Fitting an antibody to an H-type lectin domain

How does an antibody grip a surface crowded with charges? This site, on an H-type lectin domain-containing protein from Myxococcota, sets lysine-rich strands beside loops bearing acids and prolines. Lysine and arginine offer both a charged tip and a hydrocarbon stem, so a binder can pair with one or lie against the other, always in competition with water.

The target sequence: MKIQSGTAKAGHNDPDWELHKGHGPRTHRFVVKFPEPFSVPPTVTASLAGFEAQSKELENFRLEVRVVKAEHDKFKLEYKTSGYMKVMNITVTWLAHGA

The starting antibody Fv: VH: EVQLVESGGGLVQPGGSLRLSCATSGFTDDDGWESWVRQAPGKGLVWIGEVDLDEGTINYTPSLKDQFTISRDNAKNTLYLQMNSLRAEDTAVYYCTRRESFYLLGILIEKDYWGQGTLVTVSS VL: DIQMTQSPSSLSASVGDRVTITCRASQDIYEVLNWYQQKPGKAPKLLIYYADNLDSGVPSRFSGSGSGTDFTFTISSLQPEDIATYYCQQLDSKAITFGQGTKLEIK

All structures and outcomes here are computed rather than measured, so each verdict on binding is a prediction from a modelled interface. H: and L: mark the antibody's heavy and light chains, each numbered sequentially, and target residues have no prefix. Each candidate is made from the current lead, initially the starting antibody.

1. What happens when H:Asp29 to Phe, H:Trp33 to Lys and H:Glu110 to Gln come together? Computed binding goes up, and this candidate becomes the current lead. In CDR-H1, H:Phe29 gives up salt bridges to the target's Lys33 and Lys74 and lies against both lysines and Val31. H:Lys33 forms a salt bridge with Asp16, which the tryptophan only grazed, while position H:110 makes no lasting contact either way. No single mutation can take the credit.

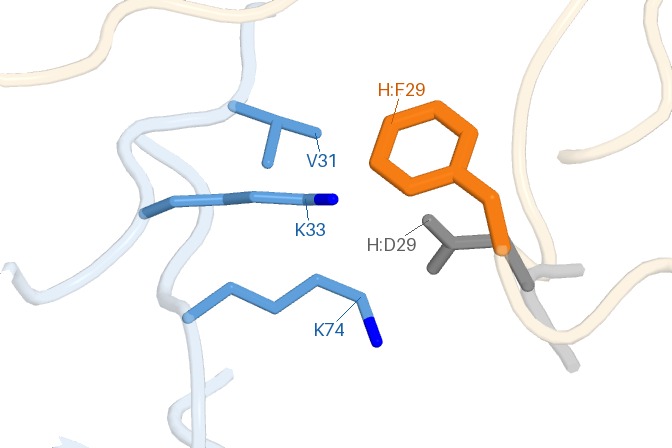
H:Asp29 to Phe, with the old side chain gray, the new one orange, and the target's Val31, Lys33 and Lys74 blue. In every panel, a dashed line is a polar contact in that particular model; the description keeps to bonds found in a majority of the models.

2. How does H:Asp54 to Trp fare in CDR-H2? It is predicted to impair binding and is dropped. The aspartate forms salt bridges with Arg29 and Lys76, whereas tryptophan rests against those residues and Lys69. Charge pairing seems worth more here than a broad ring.

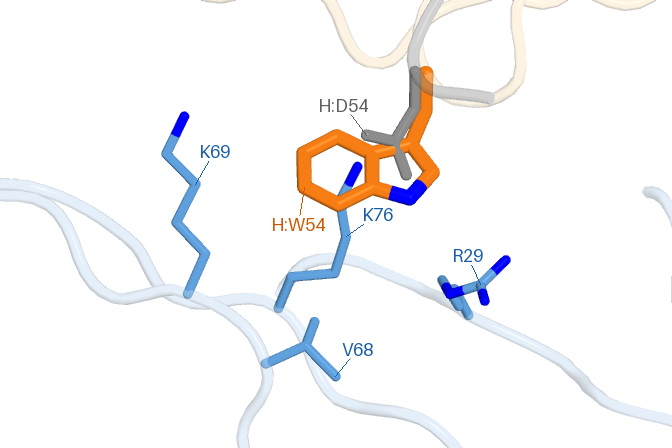
H:Asp54 to Trp beside the target's Arg29, Val68, Lys69 and Lys76.

3. What about H:Asp54 to Arg with H:Arg99 to Gln and H:Leu104 to Ile? Computed binding falls sharply, and the current lead stands. No reliable bound arrangement emerges, so the new contacts are unknown. Plausibly, arginine is repelled by Arg29 and Lys76, while glutamine cannot keep the salt bridge from H:Arg99 to Asp16.

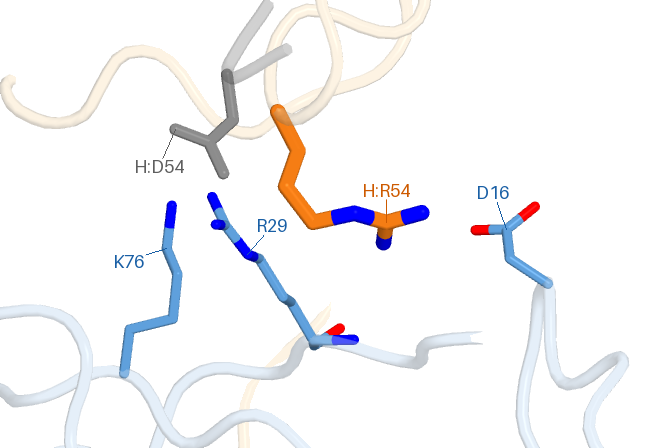
H:Asp54 to Arg, overlaid on the earlier pose, with the target's Asp16, Arg29 and Lys76.

4. What does H:Phe29 to Val do? The mutation is predicted to be harmful, so phenylalanine stays. Its ring reaches Val31, Lys33 and Lys74, but valine finds no lasting partner. Being hydrophobic is apparently not enough without the reach.

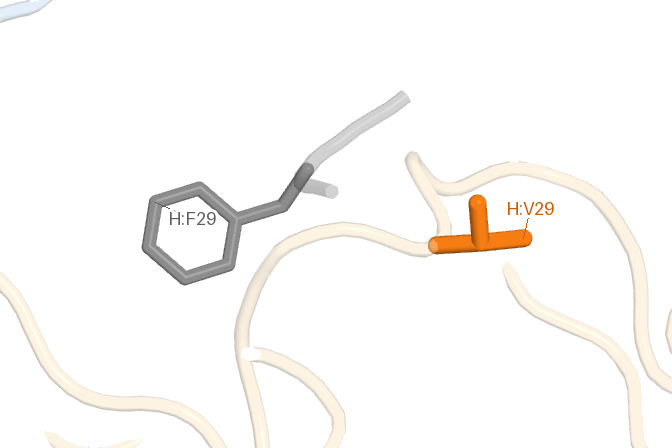
H:Phe29 to Val, with the old binder overlaid on the new pose.

5. Where do H:Glu55 to Asp, H:Phe102 to Val and H:Leu105 to Pro take us? They are predicted to impair binding severely, and none is kept. In the current lead, H:Glu55 only brushes Arg29, while in CDR-H3, H:Phe102 covers Val31 and Lys33 and H:Leu105 meets Pro35. The candidate cannot be placed with confidence. Losing the ring or constraining the loop with proline could each be responsible.

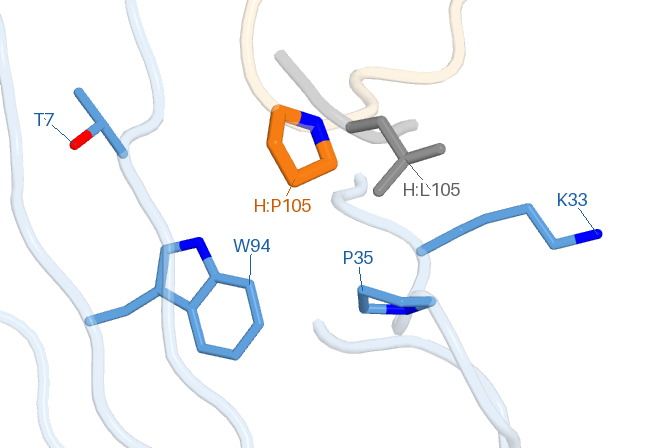
H:Leu105 to Pro with the target's Thr7, Lys33, Pro35 and Trp94.

6. And H:Phe102 to Asp, alone? Computed binding goes down steeply, and the candidate is set aside. Its placement is too uncertain to read contacts from. An acid might seem a partner for Lys33, but a short, charged side chain probably cannot replace a ring lying over Val31 and the lysine's stem.

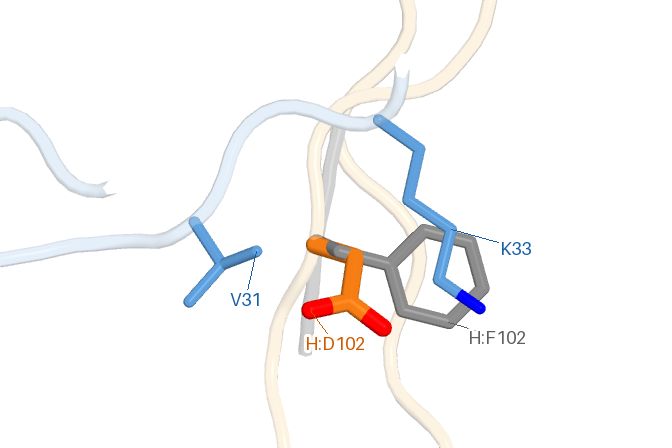
H:Phe102 to Asp near the target's Val31 and Lys33.

7. What follows from H:Glu50 to Phe, H:Phe102 to Glu and L:Val32 to Leu? The combination is predicted to be harmful and is not carried forward. H:Phe50 removes an acid from beside Asp16 but makes no stable contact, and L:Leu32 extends from Asn13 to Asp14 and Pro15. H:Glu102 still touches Val31 but loses Lys33. The missing ring may outweigh any gains, though these effects cannot be separated.

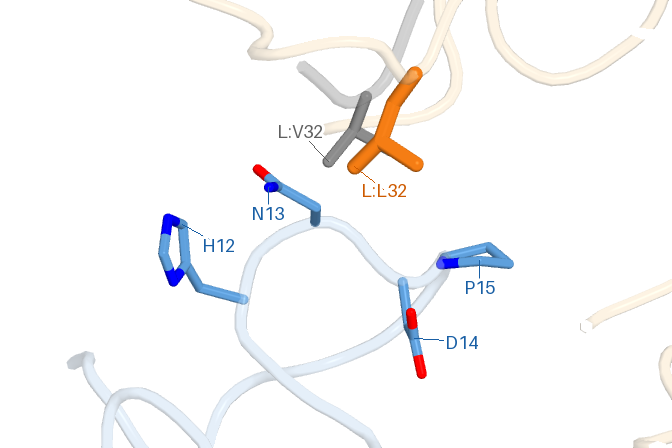
L:Val32 to Leu with the target's His12, Asn13, Asp14 and Pro15.

8. How does L:Val32 to Met fare in CDR-L1? It is predicted to improve binding and joins the current lead. Valine touches polar Asn13, whereas methionine reaches Pro15, plausibly a better match for a flexible, nonpolar chain. Elsewhere, H:Phe29 leaves Lys33 and gains Lys69, Glu71 and Phe75, so the benefit may partly reflect a shift of the whole interface.

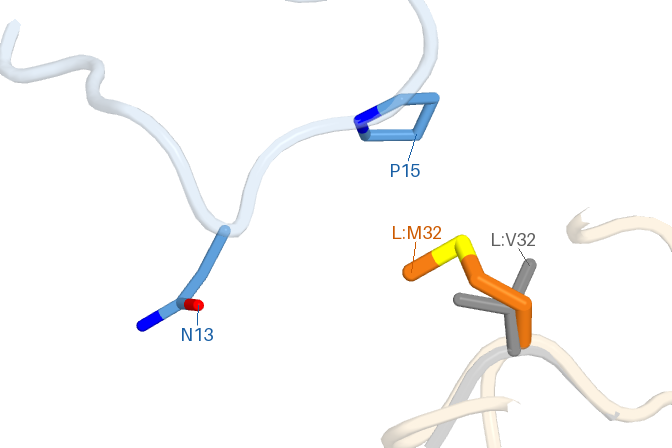
L:Val32 to Met, with the old binder overlaid on the new pose, near the target's Asn13 and Pro15.

9. What comes of H:Leu104 to Ile? It is predicted to be harmless, leaving binding about the same, and the current lead keeps leucine. Both isomers rest against Lys33, suggesting that this contact is indifferent to where the side chain branches.

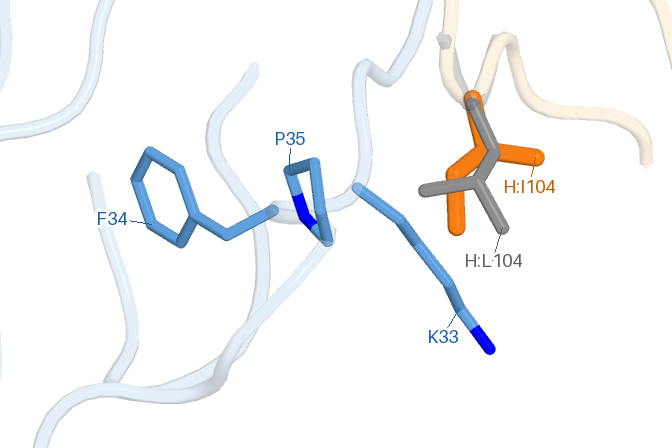
H:Leu104 to Ile beside the target's Lys33, Phe34 and Pro35.

10. What would you expect of H:Thr28 to Lys? Computed binding goes down, so threonine remains. A hydrogen bond to Lys74 gives way to one with His72, and neighbouring H:Phe29 loses Phe75. A long, positive side chain may fit less well than a small hydroxyl beside the target's lysine.

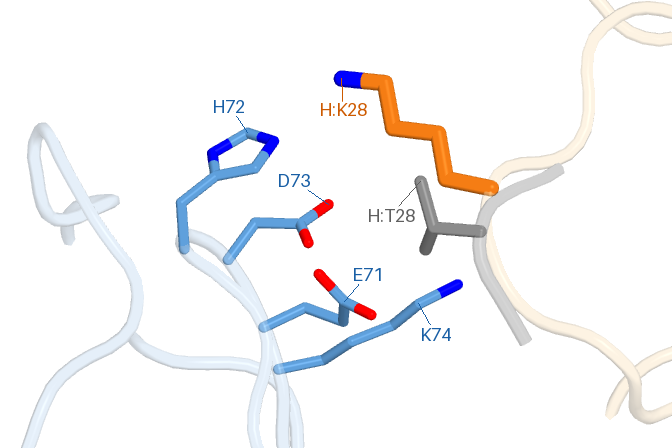
H:Thr28 to Lys with the target's Glu71, His72, Asp73 and Lys74.

11. What about H:Leu108 to Val? It is predicted to be very harmful and is dropped. Leucine sits against Pro15, while valine, one carbon smaller, only skims Asp14 and Pro15. Reaching the proline appears important, since new contacts from H:Tyr103 and L:Tyr30 do not make up the loss.

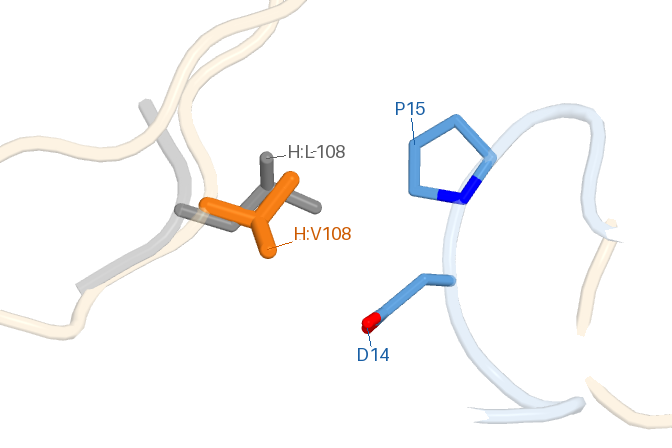
H:Leu108 to Val near the target's Asp14 and Pro15.

12. How does the site receive H:Phe29 to Glu? Computed binding drops a long way, and the current lead is unchanged. Glutamate forms salt bridges with Lys33 and Lys74 but surrenders the ring's contacts with Val31, Lys69, Glu71, Phe75 and Lys76. Surface ion pairs, competing with water, probably cannot repay so much lost packing.

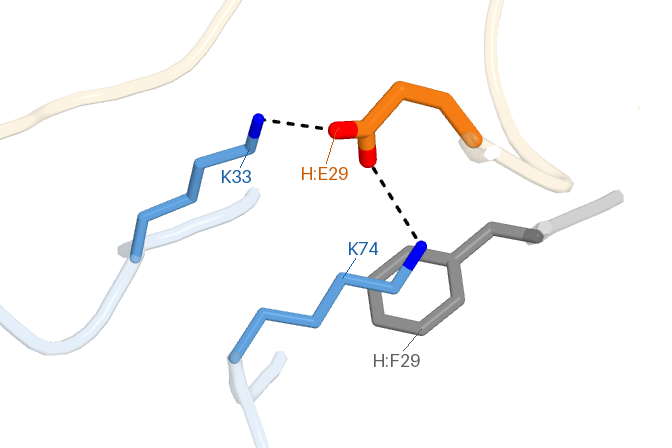
H:Phe29 to Glu, with the old binder overlaid on the new pose, near the target's Lys33 and Lys74.

13. What if we combine H:Thr28 to Arg, H:Phe29 to Asn and H:Leu104 to Trp? Together they are predicted to impair binding greatly, and all are discarded. H:Arg28 trades the hydrogen bond to Lys74 for a salt bridge with Asp73, H:Trp104 stays against Lys33, and H:Asn29 holds none of the ring's contacts. Candidates 4 and 12 make the lost ring a likely cause, although it is not isolated here.

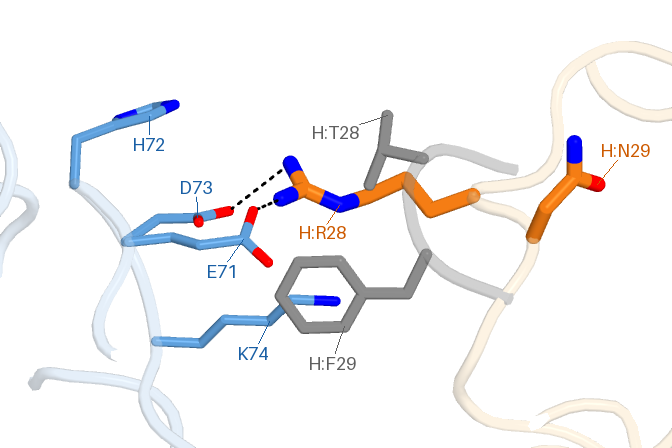
H:Phe29 to Asn and H:Thr28 to Arg, with the old binder overlaid on the new pose, near the target's Glu71, His72, Asp73 and Lys74.

14. What does H:Leu105 to Ile do? Computed binding falls heavily, so leucine is retained. Leucine lies against Pro35, which isoleucine scarcely reaches. Branching next to the backbone may spoil the fit, but this small change in contact does not fully explain so large an effect.

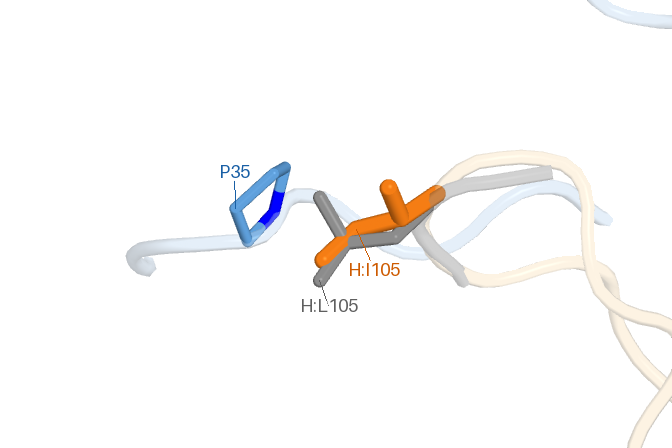
H:Leu105 to Ile beside the target's Pro35.

15. And H:Glu55 to Phe? This mutation is predicted to be helpful and enters the current lead. The glutamate has no steady partner, whereas phenylalanine settles against Thr27 and Arg29. Aromatic rings lie well along arginine, and this one probably adds packing while H:Asp54 still pairs with the charge.

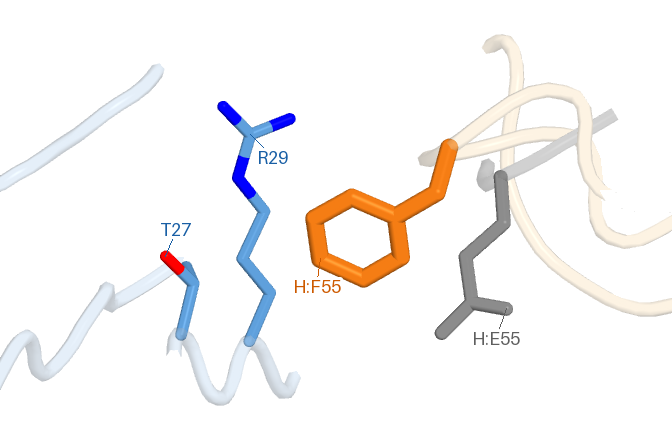
H:Glu55 to Phe with the target's Thr27 and Arg29.

16. How does L:Lys94 to Arg fare in CDR-L3? It is predicted to impair binding, and lysine stays. Lysine hardly meets Glu18, while arginine forms a salt bridge with it. The contacts therefore do not explain the result.

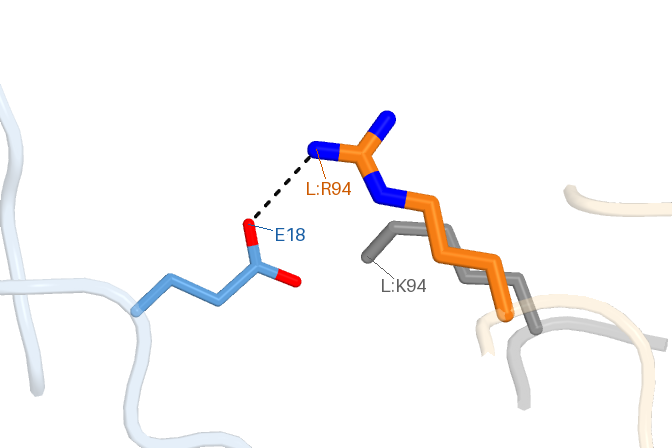
L:Lys94 to Arg near the target's Glu18.

17. What happens with L:Met32 to Val, which restores the starting residue? Computed binding goes down, and methionine is kept. Contact moves from Pro15 back to Asn13, and Asp16 gains a salt bridge with H:Arg99 but also an acidic neighbour in H:Glu50. Like candidate 8, this suggests that reaching the proline matters.

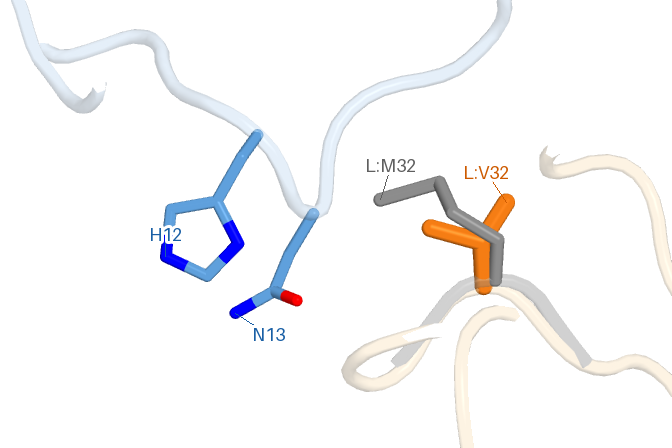
L:Met32 to Val, with the old binder overlaid on the new pose, near the target's His12 and Asn13.

The best design overall is candidate 15, carrying H:Asp29 to Phe, H:Trp33 to Lys, H:Glu55 to Phe, H:Glu110 to Gln and L:Val32 to Met. Its predicted binding is far better than the starting antibody's, with moderate confidence in the modelled interface.

Its sequence: VH: EVQLVESGGGLVQPGGSLRLSCATSGFTFDDGKESWVRQAPGKGLVWIGEVDLDFGTINYTPSLKDQFTISRDNAKNTLYLQMNSLRAEDTAVYYCTRRESFYLLGILIQKDYWGQGTLVTVSS VL: DIQMTQSPSSLSASVGDRVTITCRASQDIYEMLNWYQQKPGKAPKLLIYYADNLDSGVPSRFSGSGSGTDFTFTISSLQPEDIATYYCQQLDSKAITFGQGTKLEIK

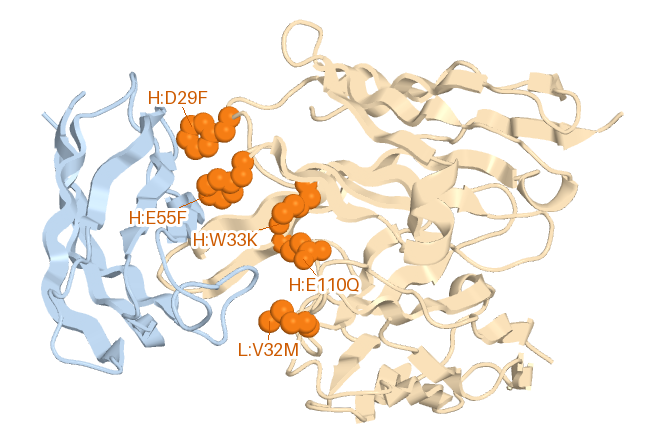
The whole final complex, with the target pale blue, the binder pale orange, and side chains that differ from the start as orange spheres.

So what does this target want from a binder? Along its strands, the predictions favor aromatic rings: H:Phe29 across Val31 and the surrounding lysines, H:Phe55 on Thr27 and Arg29, and H:Phe102 over Val31 and Lys33. H:Tyr103, never varied, adds backbone hydrogen bonds to Val31 and Lys33. At the prolines they favor nonpolar side chains of sufficient reach, with H:Leu105 on Pro35 and both H:Leu108 and L:Met32 on Pro15. Position H:104 accepts leucine or isoleucine.

Polar groups are favored in particular places: an acid at H:54 for Arg29 and Lys76, and threonine at H:28 for Lys74. H:Lys33 pairs with Asp16, though its own contribution is untested. The predictions argue against shrinking the rings at H:29 and H:102 or replacing them with acids, against beta-branched residues at H:105 and H:108, and against long, positive side chains at H:28. On this highly charged surface, a new salt bridge is no guarantee of better computed binding.